The starting design is an 80-residue helical minibinder set against the DsbD N-terminal domain-containing thiol:disulfide interchange protein of Guyparkeria sp. SB14A.

The target sequence, possibly a single domain, is: MAEAAETTGGPGETRDHVAVEARAVEGGAAIIVRLAIDEGFHINANPASEDFLVPTRVTALDGEIGPIDYPEGRPFRAEFARSAIDVYEGVIELRVPVTGGMPTRLLLDLQACDDEVCLAPDEVEVAVDQGGE

The binder starts as: NREVRERKNEFVRRAREADEEELEELREEFEEKQEEARERFGEAGDRLVEFIELQIESGKASIRGIMIALFGNILRMLAR

Here is the predicted structure of the unmutated complex.
Amino acid sequence: MAEAAETTGGPGETRDHVAVEARAVEGGAAIIVRLAIDEGFHINANPASEDFLVPTRVTALDGEIGPIDYPEGRPFRAEFARSAIDVYEGVIELRVPVTGGMPTRLLLDLQACDDEVCLAPDEVEVAVDQGGE
Amino acid sequence: NREVRERKNEFVRRAREADEEELEELREEFEEKQEEARERFGEAGDRLVEFIELQIESGKASIRGIMIALFGNILRMLAR
Repeated sequence: MAEAAETTGGPGETRDHVAVEARAVEGGAAIIVRLAIDEGFHINANPASEDFLVPTRVTALDGEIGPIDYPEGRPFRAEFARSAIDVYEGVIELRVPVTGGMPTRLLLDLQACDDEVCLAPDEVEVAVDQGGE
Repeated sequence: NREVRERKNEFVRRAREADEEELEELREEFEEKQEEARERFGEAGDRLVEFIELQIESGKASIRGIMIALFGNILRMLAR
């Protein structure tokens, strides 16, 4: 019964609740980034609903990518929020156009929240899997 | 933005490990940055502060947890 007390200050980090994979597709013309978000959590859509919220964003650490058409978020109303914010939940995929050299690594900006609290923003690097082109 | 990430990570590490006295020092630092955002960014700063206050008022998270979650958002605004 008492063991739960040691974990109250450690709900984890944003990256602990979002699984990220990236794979080259379309013969190297694009990368599919798959985000699998833990049940009960969501991340901010892009664009974010407020200036201070951290939107889901992908940048290339190498190579060159083009503009991403981010999927439409869905409105979510947390108990503590004045208005709904657009979020992603469940599994989403982003198509990242490749406009120059194929990136080997991408950087994701993410911030996960559940319906009561948010976790700190995180910057997650992911390797691009080229074996499944 | 690297500097912002490093400052956020250092604050978070300190907040997770802080005893009562250090937590009060961190709370003062957090509040100073909130006020700086309010002063520099007008309505956008006010909306950030309101967002933080609503989380505090909800009672669903500790002050330590809220500071850990949202200090980075404050710093990102201040870096603009």

The binder lies mostly against target loops. Its third helix meets the target's Phe52, Leu53 and Phe80, with salt bridges to target Glu50 and Arg82. Its fourth helix runs past the target's Val54, Gln111, Cys118 and Leu119, and its first reaches target Pro121 and Glu123. Every structure and outcome here comes from computation, not measurement. Each mutant carries replacements in the binder and is compared with the incumbent, the best design so far.

Binder Ala69 rests against the target's Cys118 and Leu119, and its backbone hydrogen-bonds to target Gln111. Would a mutant changing alanine 69 to isoleucine bind the target better or worse than the incumbent? Worse, the prediction says. Ile69 keeps only the Leu119 contact, although binder Asn73 and Arg76 now reach target Pro121. A branched side chain probably fits poorly where the helix approaches so closely.

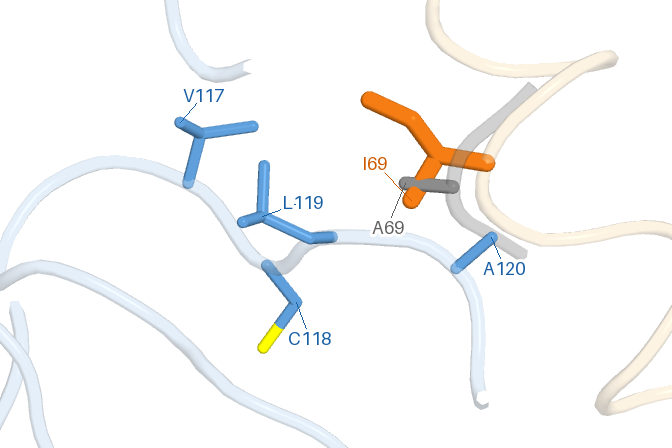
Alanine 69 to isoleucine, with the old side chain in gray, the new in orange, and target Val117, Cys118, Leu119 and Ala120 in blue. These views use one predicted model apiece and draw its polar contacts as dashes; the discussion ignores those that don't recur across predictions.

Ala44, in the binder's third helix, only grazes target Asp51 and Phe52. Could changing alanine 44 to glycine cost the binder some grip? No, the predicted grip stays about as before. Gly44 still brushes Phe52, and the missing methyl group apparently contributes little. The incumbent stays.

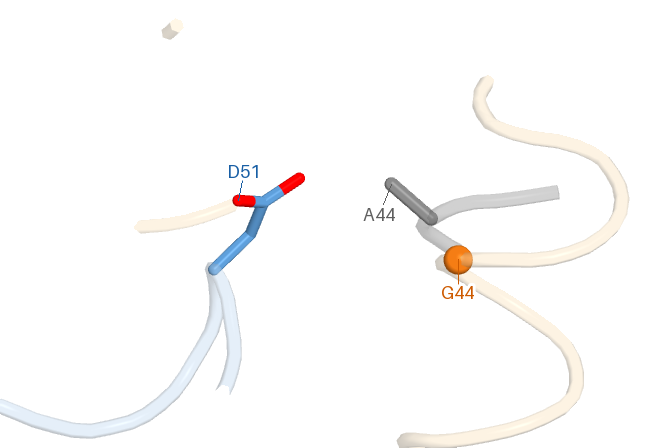
Alanine 44 to glycine, beside target Asp51.

Phe51, also in the third helix, nestles among target Phe52, Leu53 and Phe80. Is changing phenylalanine 51 to lysine likely to gain or lose affinity? It is predicted to lose a great deal. The mutant cannot be placed reliably on the target, so its contacts are unknown. Putting a charge in place of a ring among hydrophobic neighbours is the likely cost.

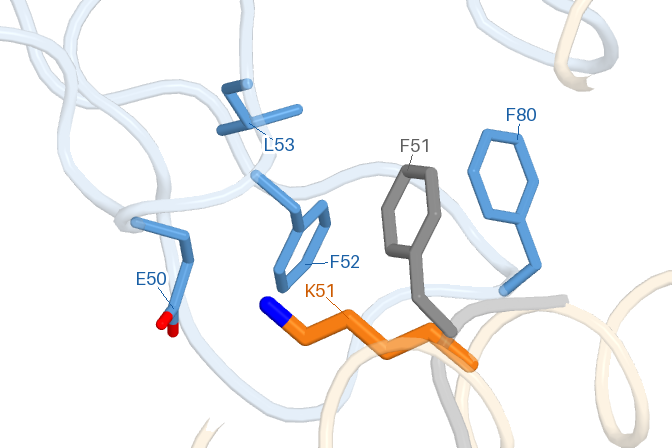
Phenylalanine 51 to lysine, overlaid on the incumbent's pose, with target Glu50, Phe52, Leu53 and Phe80.

Return to binder Ala69, in the fourth helix against target Gln111, Cys118 and Leu119. Does a mutant changing alanine 69 to valine bind less well than the incumbent? Yes, it is predicted to bind far less well. Val69 still meets Cys118 and Leu119 but loses the backbone hydrogen bond to Gln111. New contacts from binder Ala44 to target Asp51 and binder Lys60 to target Glu79 do not compensate. Valine and isoleucine both branch next to the backbone, which may disturb that bond, though the contacts do not explain why the smaller one fares worse.

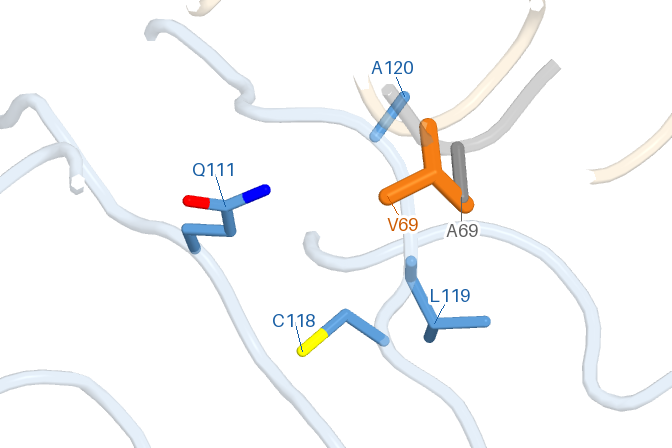
Alanine 69 to valine, with target Gln111, Cys118, Leu119 and Ala120.

Ala61 sits in a binder loop, just within reach of target Val117. Plainly put, does changing alanine 61 to glycine help or harm binding? Neither, by the prediction. Gly61 stays at the edge of Val117, while binder Ala69 slips off target Cys118. This methyl group also seems dispensable, and the replacement is not kept.

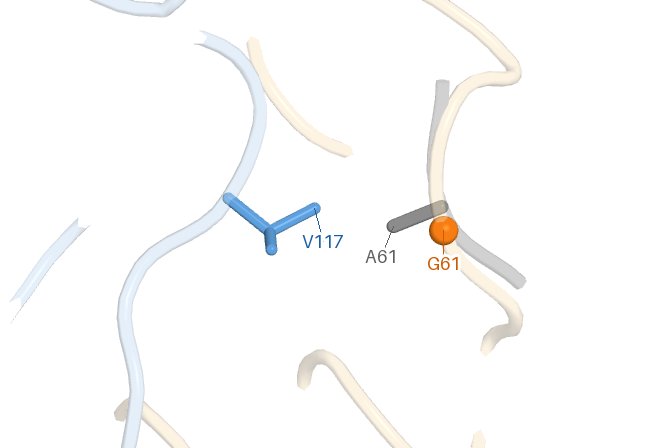
Alanine 61 to glycine, near target Val117.

Arg47, in the binder's third helix, forms a salt bridge with target Glu50. Would a mutant changing arginine 47 to methionine bind better or worse than the incumbent? It is predicted to bind worse. Met47 only skims target Glu50 and Phe52, and binder Ala69 loses its contact with target Cys118. The missing bridge need not be the cause, since a hydrophobic side chain may simply suit this spot less well than a polar one.

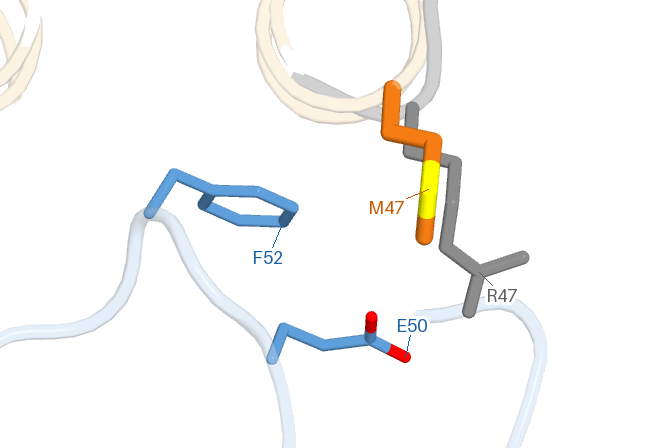
Arginine 47 to methionine, with target Glu50 and Phe52.

Binder Arg5, in the first helix, lies against target Glu123, while binder Arg47 still pairs with target Glu50. Could changing arginine 5 to lysine together with arginine 47 to methionine loosen the grip? Yes, the modelled grip loosens. Lys5 stays against Glu123 but sits near the like charge of target Arg15. Met47 leans on target Phe52, and binder Lys60 gains a salt bridge to target Glu79. The methionine is unfavorable alone, so the lysine cannot be assigned any clear blame.

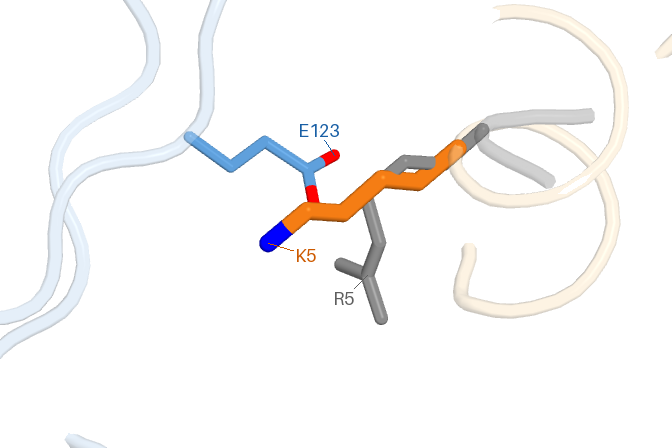
Arginine 5 to lysine, beside target Glu123.

Consider again binder Phe51, among target Phe52, Leu53 and Phe80. Is affinity likely to rise or fall on changing phenylalanine 51 to tyrosine? It is predicted to rise, and this mutant becomes the incumbent. Tyr51 contacts Phe52 and Phe80, though no longer Leu53, and binder Ala44 settles against target Asp51. Keeping an aromatic ring probably preserves the fit, but the hydroxyl shows no hydrogen bond to the target that would explain the gain.

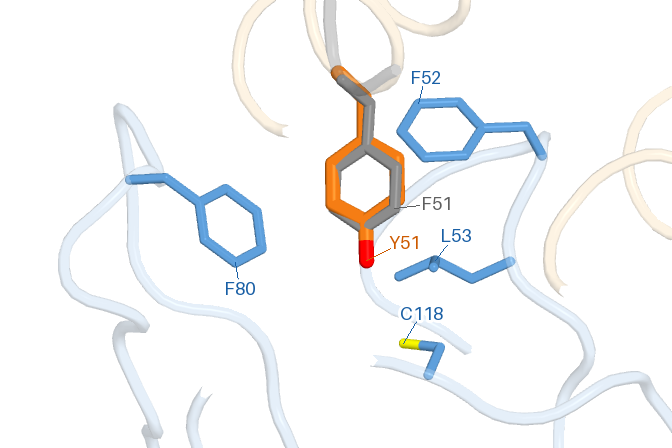
Phenylalanine 51 to tyrosine, with target Phe52, Leu53, Phe80 and Cys118.

Gly65, in the binder's fourth helix, makes no lasting contact with the target. Does changing glycine 65 to aspartate weaken binding? No, the mutant is predicted to bind about as well. Asp65 finds no steady partner either, so its charge presumably lies too far away to matter. The incumbent keeps glycine.

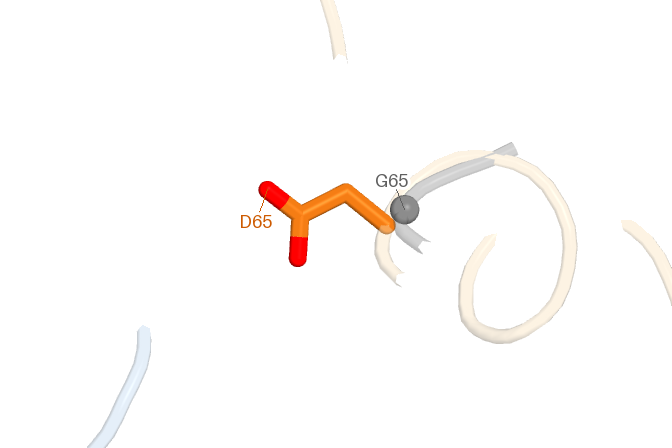
Glycine 65 to aspartate, with no target residue near enough to draw.

Further along that helix, Leu70 makes only glancing contact with target Gln111. Does changing leucine 70 to phenylalanine help or harm? It helps predicted binding, and Phe70 joins Tyr51 in the incumbent. The new ring rests on target Cys118, and binder Gln55 gains a hydrogen bond to the backbone of target Glu116. The larger side chain plausibly fills space that leucine leaves open.

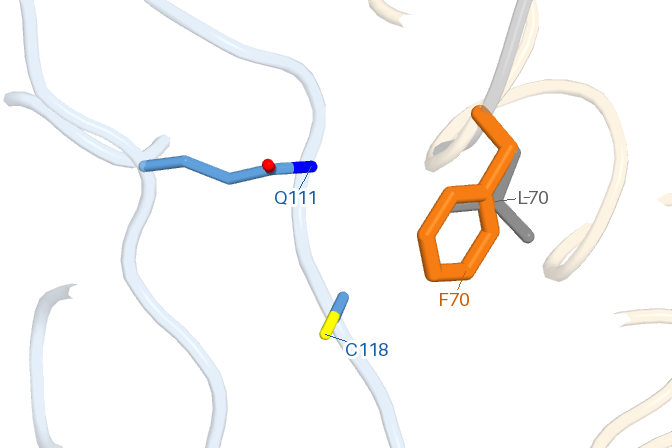
Leucine 70 to phenylalanine, with target Gln111 and Cys118.

Gly72, in the same helix, lightly touches target Pro121. Would a mutant changing glycine 72 to methionine hold the target better or worse than the incumbent does? Far worse, in the computed comparison. No trustworthy bound arrangement emerges. The helix probably passes too near the target's loop to make room for a long side chain.

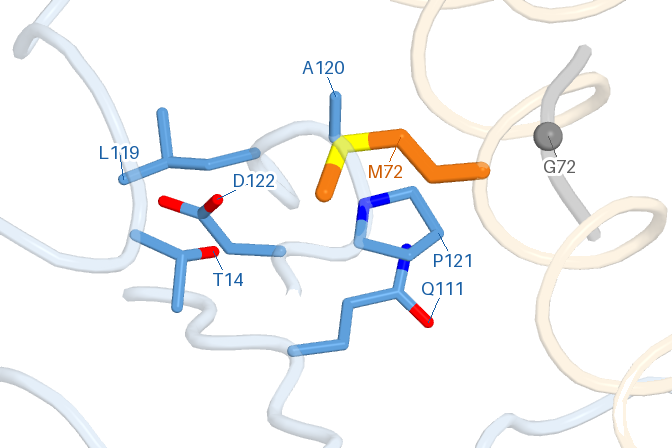
Glycine 72 to methionine, overlaid on the incumbent's pose, with target Thr14, Gln111 and Leu119 through Asp122.

In the incumbent's first helix, Arg5 lies against target Glu123 and Arg16 forms a salt bridge with target Glu13. Could changing arginine 5 to threonine and arginine 16 to phenylalanine cost some grip? Yes, the predicted grip loosens sharply, and the binder's placement becomes uncertain. Removing positive charges that face acidic residues may be responsible, but the effects of the two replacements cannot be separated.

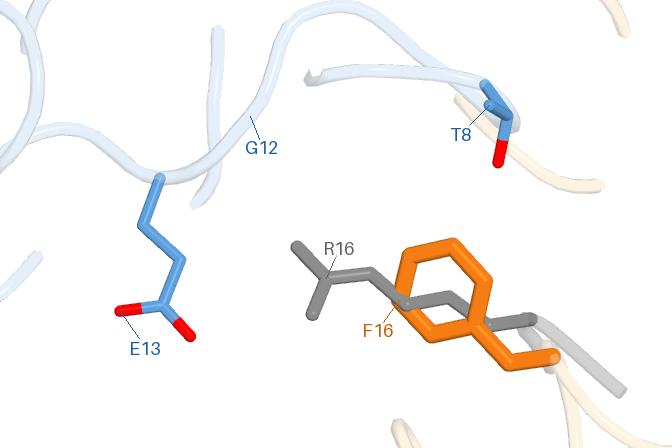
Arginine 16 to phenylalanine, with target Thr8, Gly12 and Glu13.

Gln55, in the binder's third helix, touches target Phe80 and hydrogen-bonds to the backbone of target Glu116. Arg76, in the fourth, touches target Val54 and pairs with target Asp109. Is changing glutamine 55 to tyrosine along with arginine 76 to phenylalanine likely to gain or lose affinity? A gain is predicted, and both replacements pass into the incumbent.

Tyr55 spans the target's Phe80, Val117 and Cys118, while Phe76 lies against its Val54 and Pro121. Binder Tyr51 trades target Phe80 for Leu53, binder Ser58 and Ala61 close onto target Phe80 and Val117 respectively, and binder Ala44 leaves target Asp51. Broader hydrophobic packing seems to outweigh the lost polar interactions, though neither ring can be credited alone.

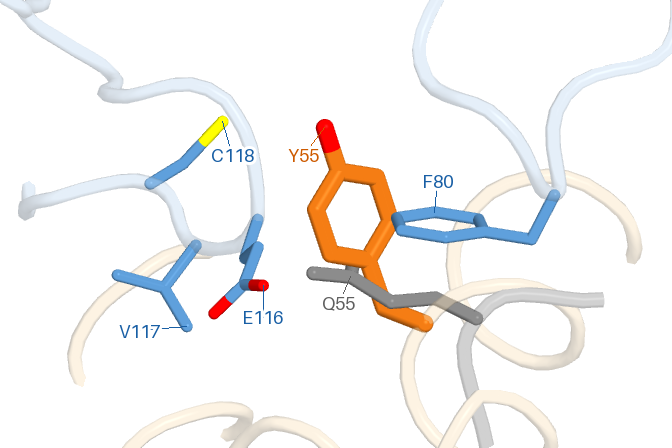
Glutamine 55 to tyrosine, with target Phe80, Glu116, Val117 and Cys118.

Asn73, in the binder's fourth helix, hydrogen-bonds to target Gln111 and the backbone of target Phe52. Does the mutant changing asparagine 73 to lysine bind less well? Yes, much less well by prediction. Lys73 bonds instead to the backbones of target Asp51 and Leu53 and lies along target Phe52, Leu53 and Val54. Other contacts shift: binder Arg5 gains a salt bridge to target Glu123, for example, but binder Tyr51, Tyr55 and Ala69 lose target Leu53, Cys118 and Leu119 respectively. The short, neutral amide probably makes a precise link that a long, charged chain cannot reproduce.

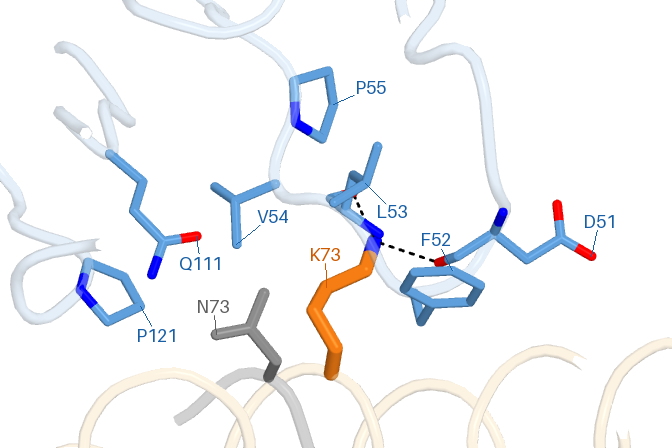
Asparagine 73 to lysine, with target Asp51 through Pro55, Gln111 and Pro121.

Binder Phe70 rests on target Cys118. Does changing phenylalanine 70 to glutamate help binding or harm it? It harms predicted binding. Glu70 hardly reaches Cys118, binder Tyr55 loses target Val117 and Cys118, and binder Tyr51 loses target Leu53. Gains elsewhere, including a salt bridge from binder Arg5 to target Asp109, fall short. A carboxylate seems a poor substitute for a ring on this nonpolar patch.

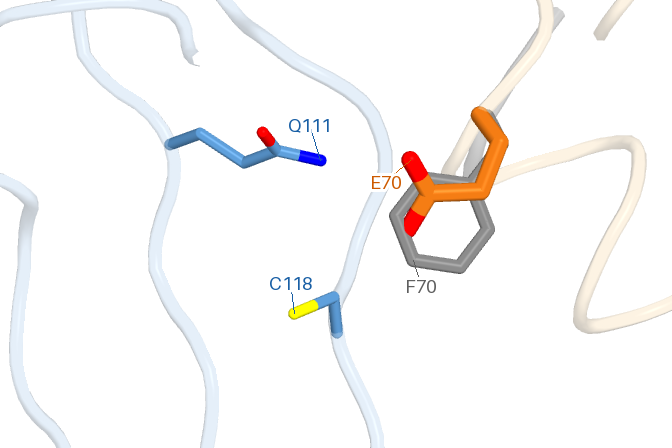
Phenylalanine 70 to glutamate, with target Gln111 and Cys118.

In the present incumbent, Arg16 only brushes target Gly12 and Glu13, and Gly72 grazes target Pro121. Would a mutant changing arginine 16 to tyrosine and glycine 72 to valine bind the target better or worse than the incumbent? The prediction is far worse, with no dependable pose to inspect. Crowding at binder position 72 would agree with the methionine result, but the other mutant lacking Arg16 also fares badly, so either replacement could contribute.

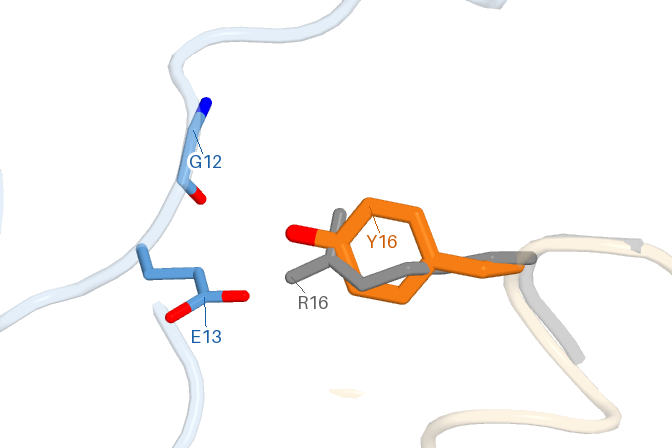
Arginine 16 to tyrosine, overlaid on the incumbent's pose, with target Gly12 and Glu13.

Binder Arg47 still has its salt bridge to target Glu50. Could changing arginine 47 to glutamine weaken the binder's hold? No, the predicted hold is about the same, and the incumbent stays. Gln47 gives up the bridge and merely skims target Phe52, which binder Met77 no longer contacts. The bridge thus appears dispensable. Polarity may be what separates glutamine from methionine here, although they are tested in different incumbents.

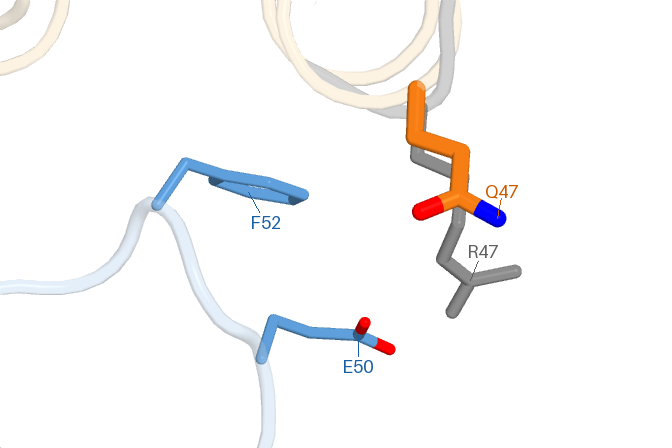
Arginine 47 to glutamine, with target Glu50 and Phe52.

The best design overall carries phenylalanine 51 to tyrosine, glutamine 55 to tyrosine, leucine 70 to phenylalanine and arginine 76 to phenylalanine. It is predicted to bind far better than the starting design, with a confidently modelled interface.

Its sequence is: NREVRERKNEFVRRAREADEEELEELREEFEEKQEEARERFGEAGDRLVEYIELYIESGKASIRGIMIAFFGNILFMLAR

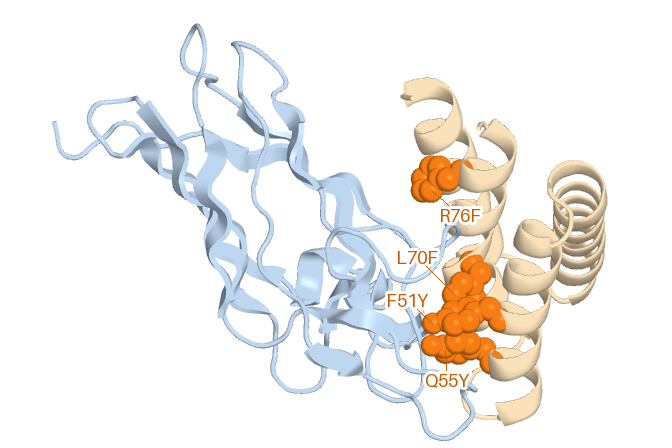
The whole final complex, with the target in pale blue, the binder in pale orange and the side chains that differ from the start as orange spheres.

Against this target, the predictions favor aromatic side chains on the binder's third and fourth helices. Tyr51 suits target Phe52 and Leu53, and Phe70 suits target Cys118. Tyr55 and Phe76, supported only as a pair, extend the packing over the target's Phe80, Val117, Val54 and Pro121. Among these rings, the binder does best with small residues at Ala69 and Gly72, and with the amide of Asn73 linking target Gln111 to the backbone of target Phe52.

The predictions disfavor lysine at binder positions 51 and 73, glutamate at 70, branched side chains at 69 and bulk at 72. Position 47 accepts polar arginine or glutamine more readily than methionine, and the first helix's arginines are safer kept, though that evidence comes only from combined replacements. Binder positions 44, 61 and 65 tolerate the replacements tried but show no predicted gain from them.